# Minibinder edits against a Veillonella PLP-dependent enzyme

The target was an aminotransferase class I/II-fold pyridoxal phosphate-dependent enzyme from Veillonella.

Target sequence: MPYNLNTLSQVAAEAAFDDQAFLARTVSQNAEERVKWEALFDELGIHYYKSEANFIFFEAPDADADGLADAWLIEGYQVRRGQREGWLRLTIPMAQDGDVMRHILKQFVNK

Starting minibinder sequence: SELEKIYVQLFIWPTLDAILKAVDDNAPYLSKEDIRKILDDLKKIAKKYGVKMEHAFEAFAKEILGQ

Backbone model:
Amino acid sequence: MPYNLNTLSQVAAEAAFDDQAFLARTVSQNAEERVKWEALFDELGIHYYKSEANFIFFEAPDADADGLADAWLIEGYQVRRGQREGWLRLTIPMAQDGDVMRHILKQFVNK
Amino acid sequence: SELEKIYVQLFIWPTLDAILKAVDDNAPYLSKEDIRKILDDLKKIAKKYGVKMEHAFEAFAKEILGQ
């Protein structure tokens, strides 16, 4: 399916969406949230790869990917371990969750 | 057109994003050659529809393929 797109409207609608309105809100909020995450990573000196996607690969503070992931998981937020040691893949959350997750990250850095 | 740009952001961009995440999630079960072919196909689609995702593709290649 993903590698055999026919037309922009038909294949995209069939392949990706359970709810087009929800997806539109996600794209718009994603761009705004991405900026907030990148700004915080820059402020804290966290290494990350710039992205236009709904995720950011970044190196956990002090390469402590497990510690940071656990800090987020305790509050119900999951991130994926990156393929590289000490790295994580953050899926950009909705704004309310993003505010909480960024607060946790700031506290983690200052521990 | 502006309508086409809006449509791309609502449908094409999220599809490419979802495929990238799925490939990353399943990377241990895919050969690097298959991952590279998927990335090349996604790049062609992004270029065809004017989707700006070059940094995401670069980050993915560095993370998954060691490039």

All structures and effects on binding were computed predictions, not measurements.

## Binder helix 1 and its neighbours

The first design carried I12Y, at a helix 1 position with no steady target contact. With this edit, the binder's predicted hold on the target loosened. The variant could not be placed reliably, so contacts did not explain the loss. The starting design remained the running best.

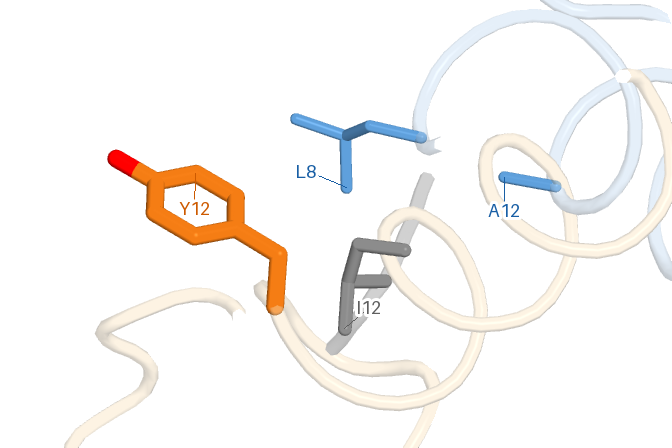
I12Y overlaid on the earlier pose, with the old side chain gray, the new one orange and target Leu8 and Ala12 blue. Only one of the repeated predictions is pictured each time, with dashes for its possible hydrogen bonds; some don't hold up in repeat predictions, and the text doesn't count them.

K21W+E63K replaced binder Lys21, which lay against target Phe55, and binder Glu63, which touched target Phe57 and hydrogen-bonded to the backbone of target Gln83 and Arg84. The pair was expected to weaken binding. No dependable complex emerged. Lysine may have been repelled by target Arg84, although the bulky tryptophan could also have contributed.

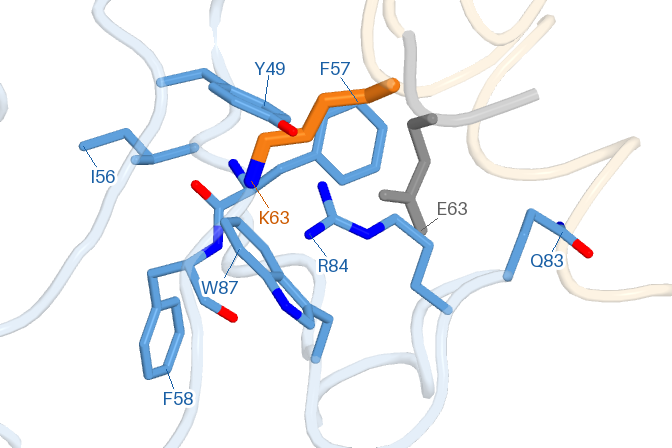
E63K overlaid on the earlier pose, near target Phe57, Gln83 and Arg84.

In D17I+L20W+Y49F, binder Asp17 had hydrogen-bonded to the backbone of target Asn54, binder Leu20 had rested on target Phe55, and binder Tyr49 had no regular partner. Against the running best, the design likely lost on predicted binding. Its placement was uncertain, but isoleucine cannot form a side-chain hydrogen bond, and tryptophan may have crowded the interface.

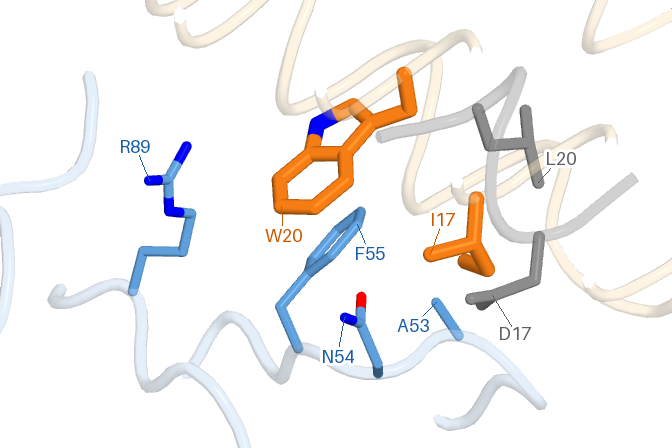
D17I+L20W beside target Ala53, Asn54, Phe55 and Arg89.

W13H+I45M+Y49L changed two helix 2 residues without lasting target contacts, along with binder Trp13, which touched target Val27, Asn30, Ala53 and Asn54 and hydrogen-bonded to the backbone of target Glu52. The computed outcome for binding was a decline. No clear binding mode was found, possibly because histidine covers less surface than tryptophan.

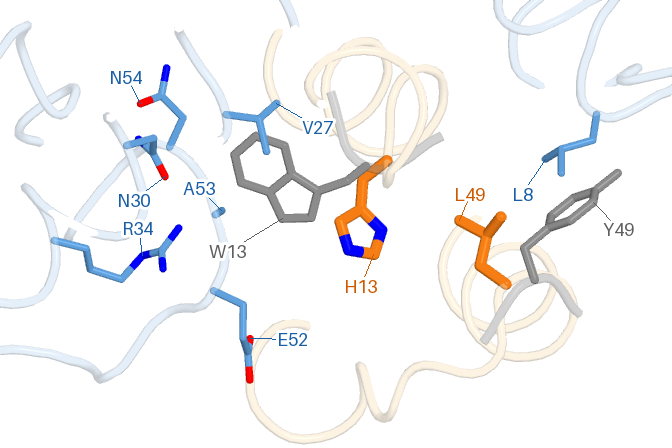
W13H+Y49L overlaid on the earlier pose, with target Val27, Asn30, Glu52 and Asn54.

## Target Tyr49 to Phe57

K52H+A59K+K62M altered binder Lys52, which grazed target Glu52, and binder Ala59 and Lys62, both against target Tyr49. The variant showed reduced binding in the prediction and had no settled position. A long, charged lysine may have fitted poorly where alanine had met the aromatic ring.

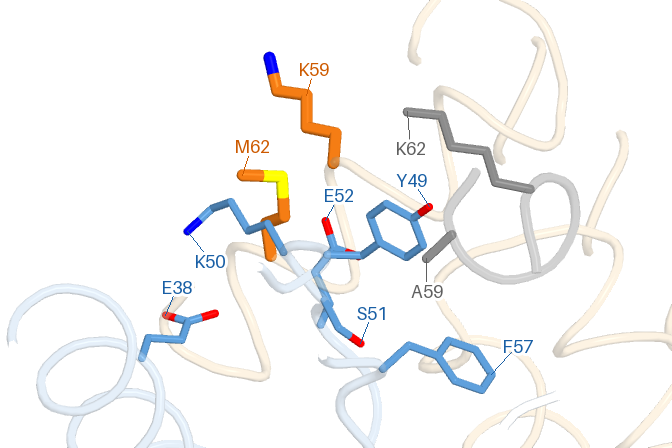
A59K+K62M overlaid on the earlier pose, near target Tyr49, Lys50 and Phe57.

L20F+D24L+E63L changed binder Leu20, on target Phe55, and two binder acids that touched target Phe57. Of these, Asp24 also bonded to target Gln83 and Arg89, and Glu63 to the target backbone. The modelled hold loosened, and no trustworthy pose remained. Leucine can supply neither a salt bridge nor side-chain hydrogen bonds, which may have outweighed any added hydrophobic packing.

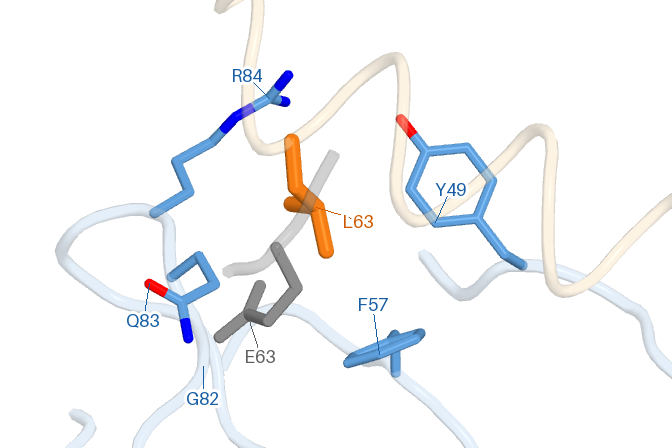
E63L among target Tyr49, Phe57, Gly82, Gln83 and Arg84.

K52H+A56N edited two binder neighbours of target Glu52: Lys52 brushed it, and Ala56 bonded to it through the binder backbone. The prediction was that the pair weakened binding. The new contacts were unresolved, though asparagine may have been too large for a position so close to the target loop.

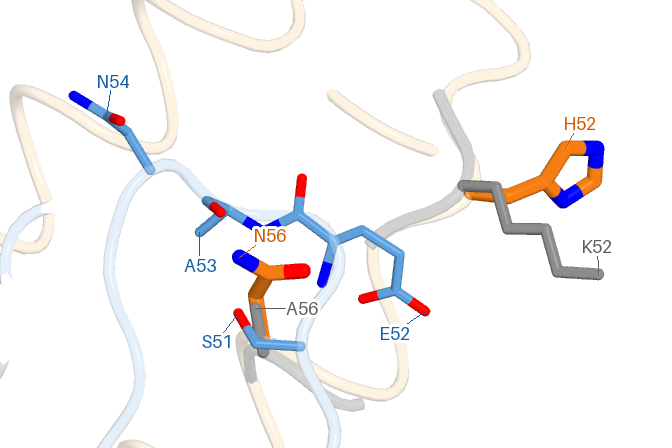
K52H+A56N overlaid on the earlier pose, beside target Ser51 to Asn54.

F11V+E63D shortened binder Phe11, which touched target Ala12, and binder Glu63, which reached target Phe57, Gln83 and Arg84. Against the running best, still the starting design, a loss in binding was predicted. The variant had no reliable placement. Aspartate kept the charge but perhaps lacked the reach, and the smaller valine may also have mattered.

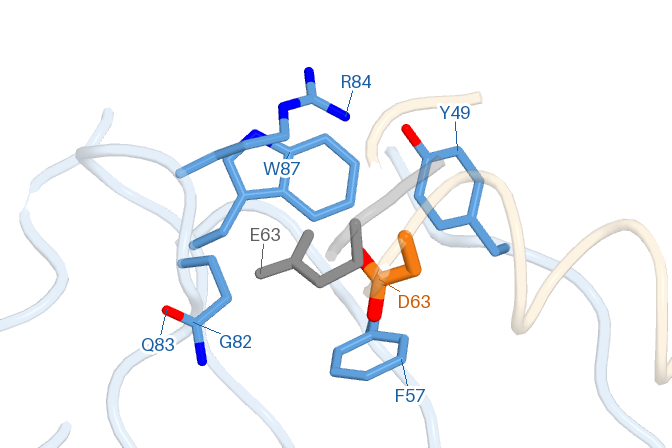
E63D overlaid on the earlier pose, near target Phe57, Gln83 and Arg84.

D17N+A56S changed binder Asp17, bonded to the backbone of target Asn54, and binder Ala56, whose backbone bonded to target Glu52. The computed outcome for binding was an improvement, and the design became the running best. Binder Asn17 kept its bond and also touched target Ala53. Binder Ser56 added hydrogen bonds to target Ser51, Glu52 and Ala53. Its small hydroxyl plausibly satisfied the loop's polar groups without crowding them, although neither edit was tested alone.

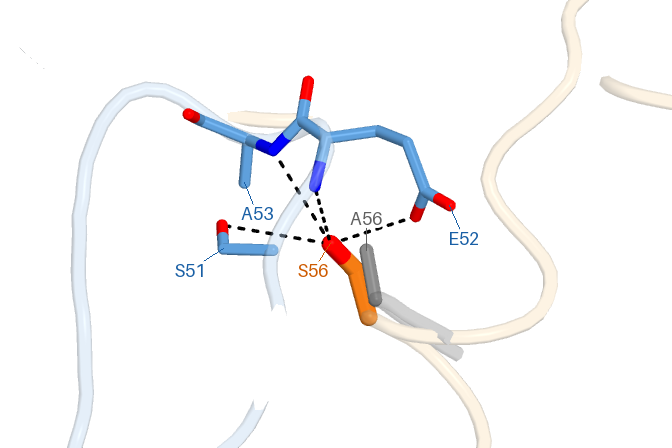
A56S beside target Ser51, Glu52 and Ala53.

F60Y added a hydroxyl to binder Phe60, which lay against target Phe57. The variant showed reduced predicted binding. Tyrosine kept that contact, and the backbone of binder Asp25 gained a hydrogen bond to target Arg80, so the contacts did not explain the decline. Burying the hydroxyl may have carried a cost.

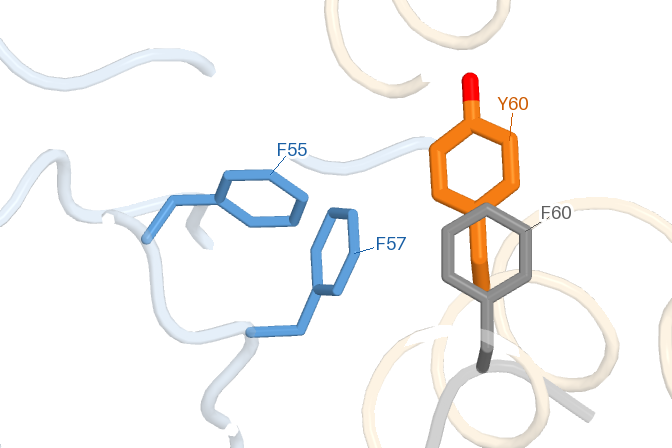
F60Y beside target Phe55 and Phe57.

H55D replaced binder His55, which touched target Lys50 and bonded to target Glu52 through both side chain and backbone. The predicted hold was essentially unchanged, and the edit was not kept. Aspartate retained the backbone bond but put a negative charge near target Glu52. A new salt bridge from binder Lys52 to that glutamate may have compensated.

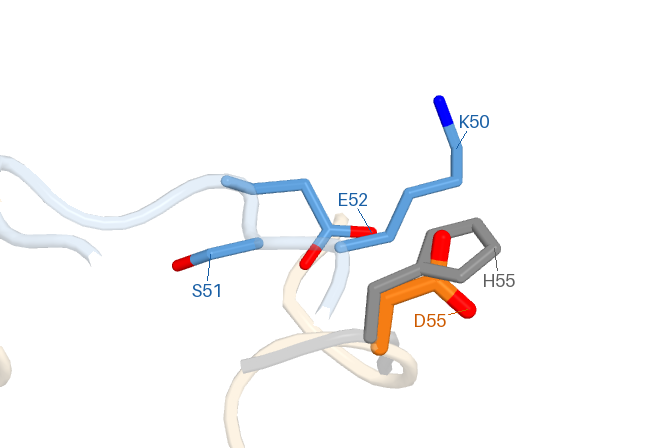
H55D near target Lys50, Ser51 and Glu52, with the old binder overlaid on the new pose.

## The target's Gln83 and Asn54 loops

D24T+E63S replaced binder Asp24 and Glu63, which in the running best formed salt bridges with target Arg89 and Arg84, respectively. Both also contacted target Phe57 and Gln83. The edits were expected to weaken binding greatly. No credible complex was obtained, suggesting that short, neutral side chains could not replace both acids at this arginine-rich patch.

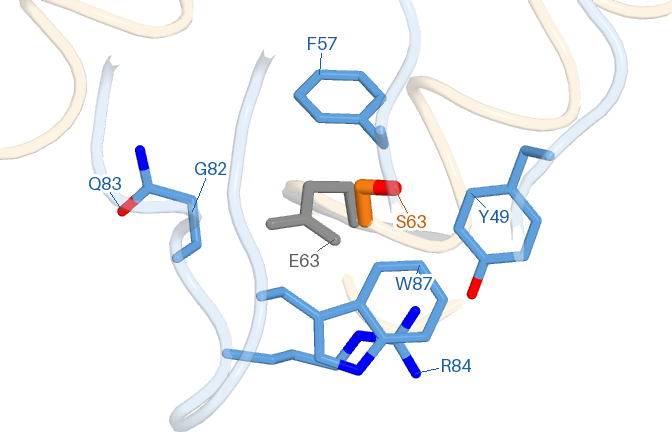
E63S overlaid on the earlier pose, near target Phe57, Gln83 and Arg84.

A59Q+E63D enlarged binder Ala59, on target Tyr49, and shortened binder Glu63, paired with target Arg84. Against the running best, the design likely lost heavily on predicted binding. Its contacts could not be assigned. Crowding at binder position 59 and insufficient reach at 63 were both consistent with earlier designs.

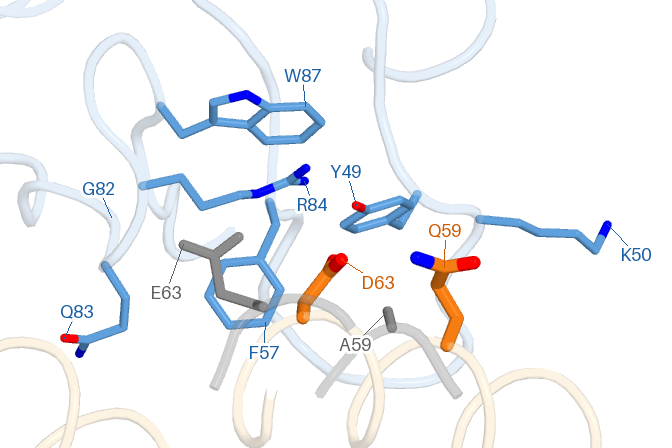
A59Q+E63D overlaid on the earlier pose, with target Tyr49, Phe57 and Arg84.

W13Y+N17L+K21Q changed three helix 1 residues: Trp13, spanning target Val27, Asn30, Ala53 and Asn54; Asn17, bonded to target Asn54; and Lys21, against target Phe55 and Arg89. The modelled outcome for binding was a decline. The pose was poorly defined, with the smaller ring and the loss of a hydrogen-bonding amide both possible causes.

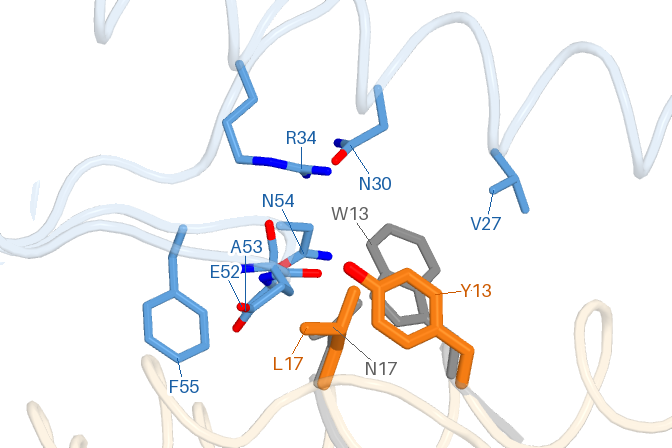
W13Y+N17L overlaid on the earlier pose, near target Val27, Asn30, Ala53 and Asn54.

In F11L+H55N+E63Y, binder Phe11 by then had no steady contact, His55 met target Lys50 and Glu52, and binder Glu63 met target Phe57, Gln83 and Arg84. The variant showed greatly improved predicted binding and became the running best.

Binder Leu11 also lacked a partner, while Asn55 preserved the histidine's contacts. Binder Tyr63 gave up the salt bridge but lay against target Tyr49, Phe57, Gly82, Arg84 and Trp87, still bonding to the Gln83 backbone. The pose shifted, bringing binder Leu3 onto target Gln20 and binder Ile6 onto target Leu23 and Ala24, while binder Asn17 and Lys21 lost some packing. Either the aromatic contacts or the repositioned helix could have helped, and no single edit could be credited.

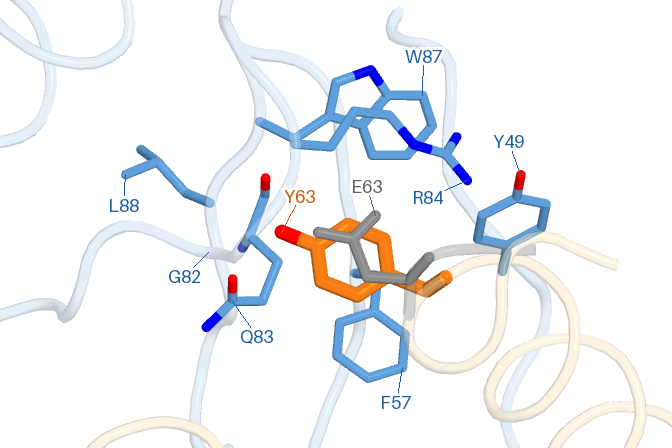
E63Y among target Tyr49, Phe57, Gly82, Gln83, Arg84 and Trp87.

## Binder helices 1 and 3

S56K replaced binder Ser56, which hydrogen-bonded to target Ser51, Glu52 and Ala53. With this edit, the predicted hold loosened sharply. The binder could no longer be positioned with confidence, probably because lysine removed the hydroxyl and was too long for the space.

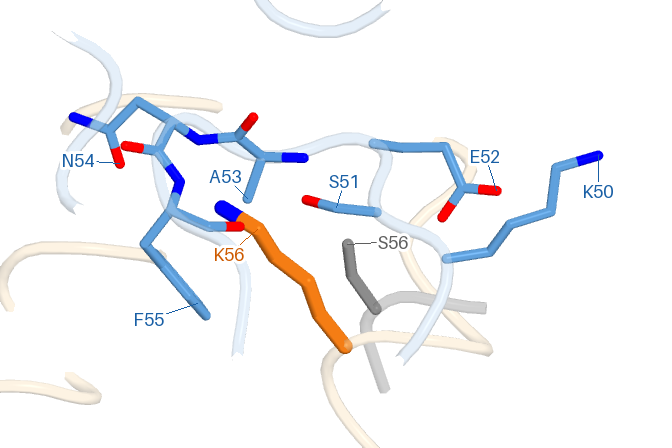
S56K overlaid on the earlier pose, beside target Lys50 to Phe55.

P14M replaced binder Pro14, a helix 1 residue without persistent target contact. The edit was expected to strengthen binding and was carried forward. Methionine found no steady partner either, but binder Asp24 gained packing with target Arg80, and binder Phe60 with target Phe57. Because proline disrupts helical hydrogen bonding, the benefit may have come indirectly from a more regular helix.

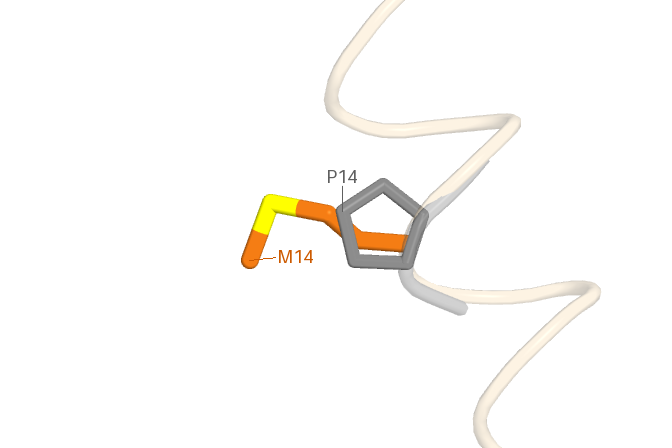
P14M, with no target residue close enough to be drawn.

Y63E restored glutamate where binder Tyr63 touched target Tyr49, Phe57, Gly82, Gln83, Arg84 and Trp87. Against the running best, it likely tied on predicted binding, so tyrosine stayed. Glutamate kept the contact with target Phe57 and the bond to the Gln83 backbone, and regained the salt bridge with target Arg84. Binder Val23 and Lys62 lost their contacts with that loop. Charge pairing apparently offset the reduced packing, which cautioned against attributing the earlier large gain to tyrosine alone.

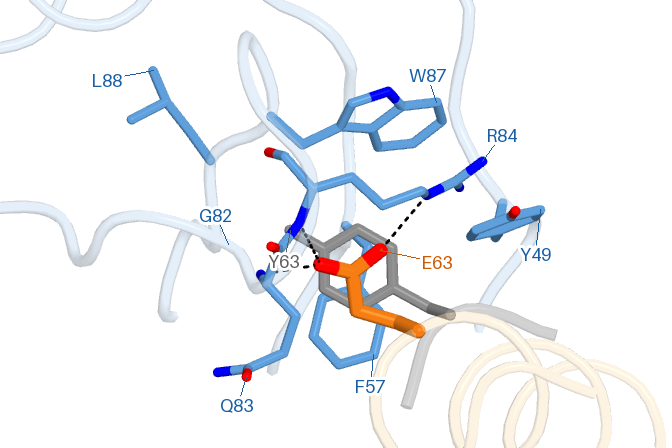
Y63E among target Tyr49, Phe57, Gln83, Arg84 and Trp87.

W13L+N55F+Q67N changed binder Trp13, between target Val27 and the Asn54 loop; binder Asn55, bonded to target Glu52; and binder Gln67, which had no stable contact. The computed outcome for binding was a steep decline. No convincing arrangement emerged. Losing the broad indole ring or the asparagine's hydrogen bond could each have contributed.

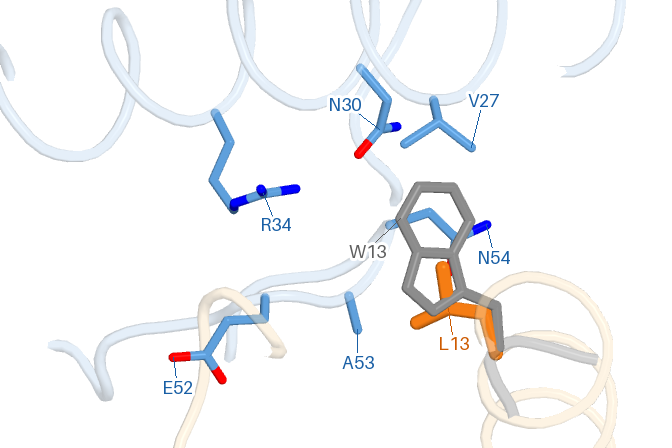
W13L overlaid on the earlier pose, near target Val27, Asn30, Ala53 and Asn54.

## The whole interface

The best design overall carried F11L+P14M+D17N+H55N+A56S+E63Y. It had a confidently modelled interface and was predicted to bind far better than the start.

Final sequence: SELEKIYVQLLIWMTLNAILKAVDDNAPYLSKEDIRKILDDLKKIAKKYGVKMENSFEAFAKYILGQ

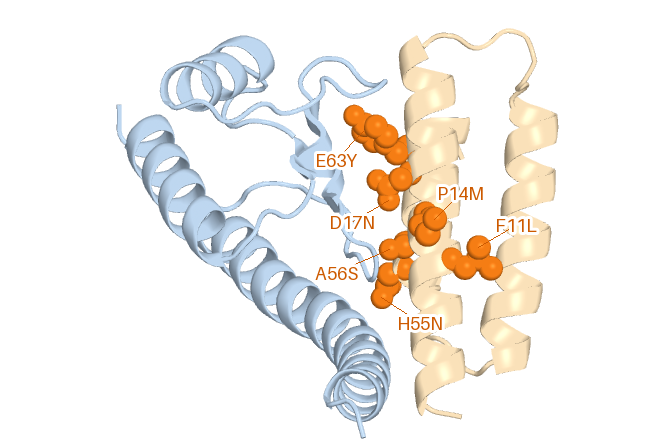
The final complex, with the target pale blue, the binder pale orange and side chains that differ from the start as orange spheres.

Along the target loop from Lys50 to Asn54, the predictions favored compact hydrogen-bonding side chains: serine at binder position 56 and asparagine at 17 and 55, with some latitude at 55. They favored tryptophan at binder position 13, bridging that loop and the neighbouring target helix, which binder Leu3, Ile6, Tyr7 and Leu10 also covered. Binder Leu16, Leu20, Phe60 and Ile64 supplied a hydrophobic surface for target Phe55 and Phe57. Binder Asp24 paired with target Arg80 and Arg89, while binder position 63 accepted either tyrosine for packing or glutamate for a salt bridge. Within helix 1, methionine was favored over proline at 14.

The clearest edits to avoid, each predicted to weaken binding on its own, were S56K, F60Y and I12Y. Designs that replaced binder Trp13 or Asp24, enlarged Leu20 or Ala59, or put aspartate, serine, leucine or lysine at 63 were also disfavored, although those edits were only tested alongside others.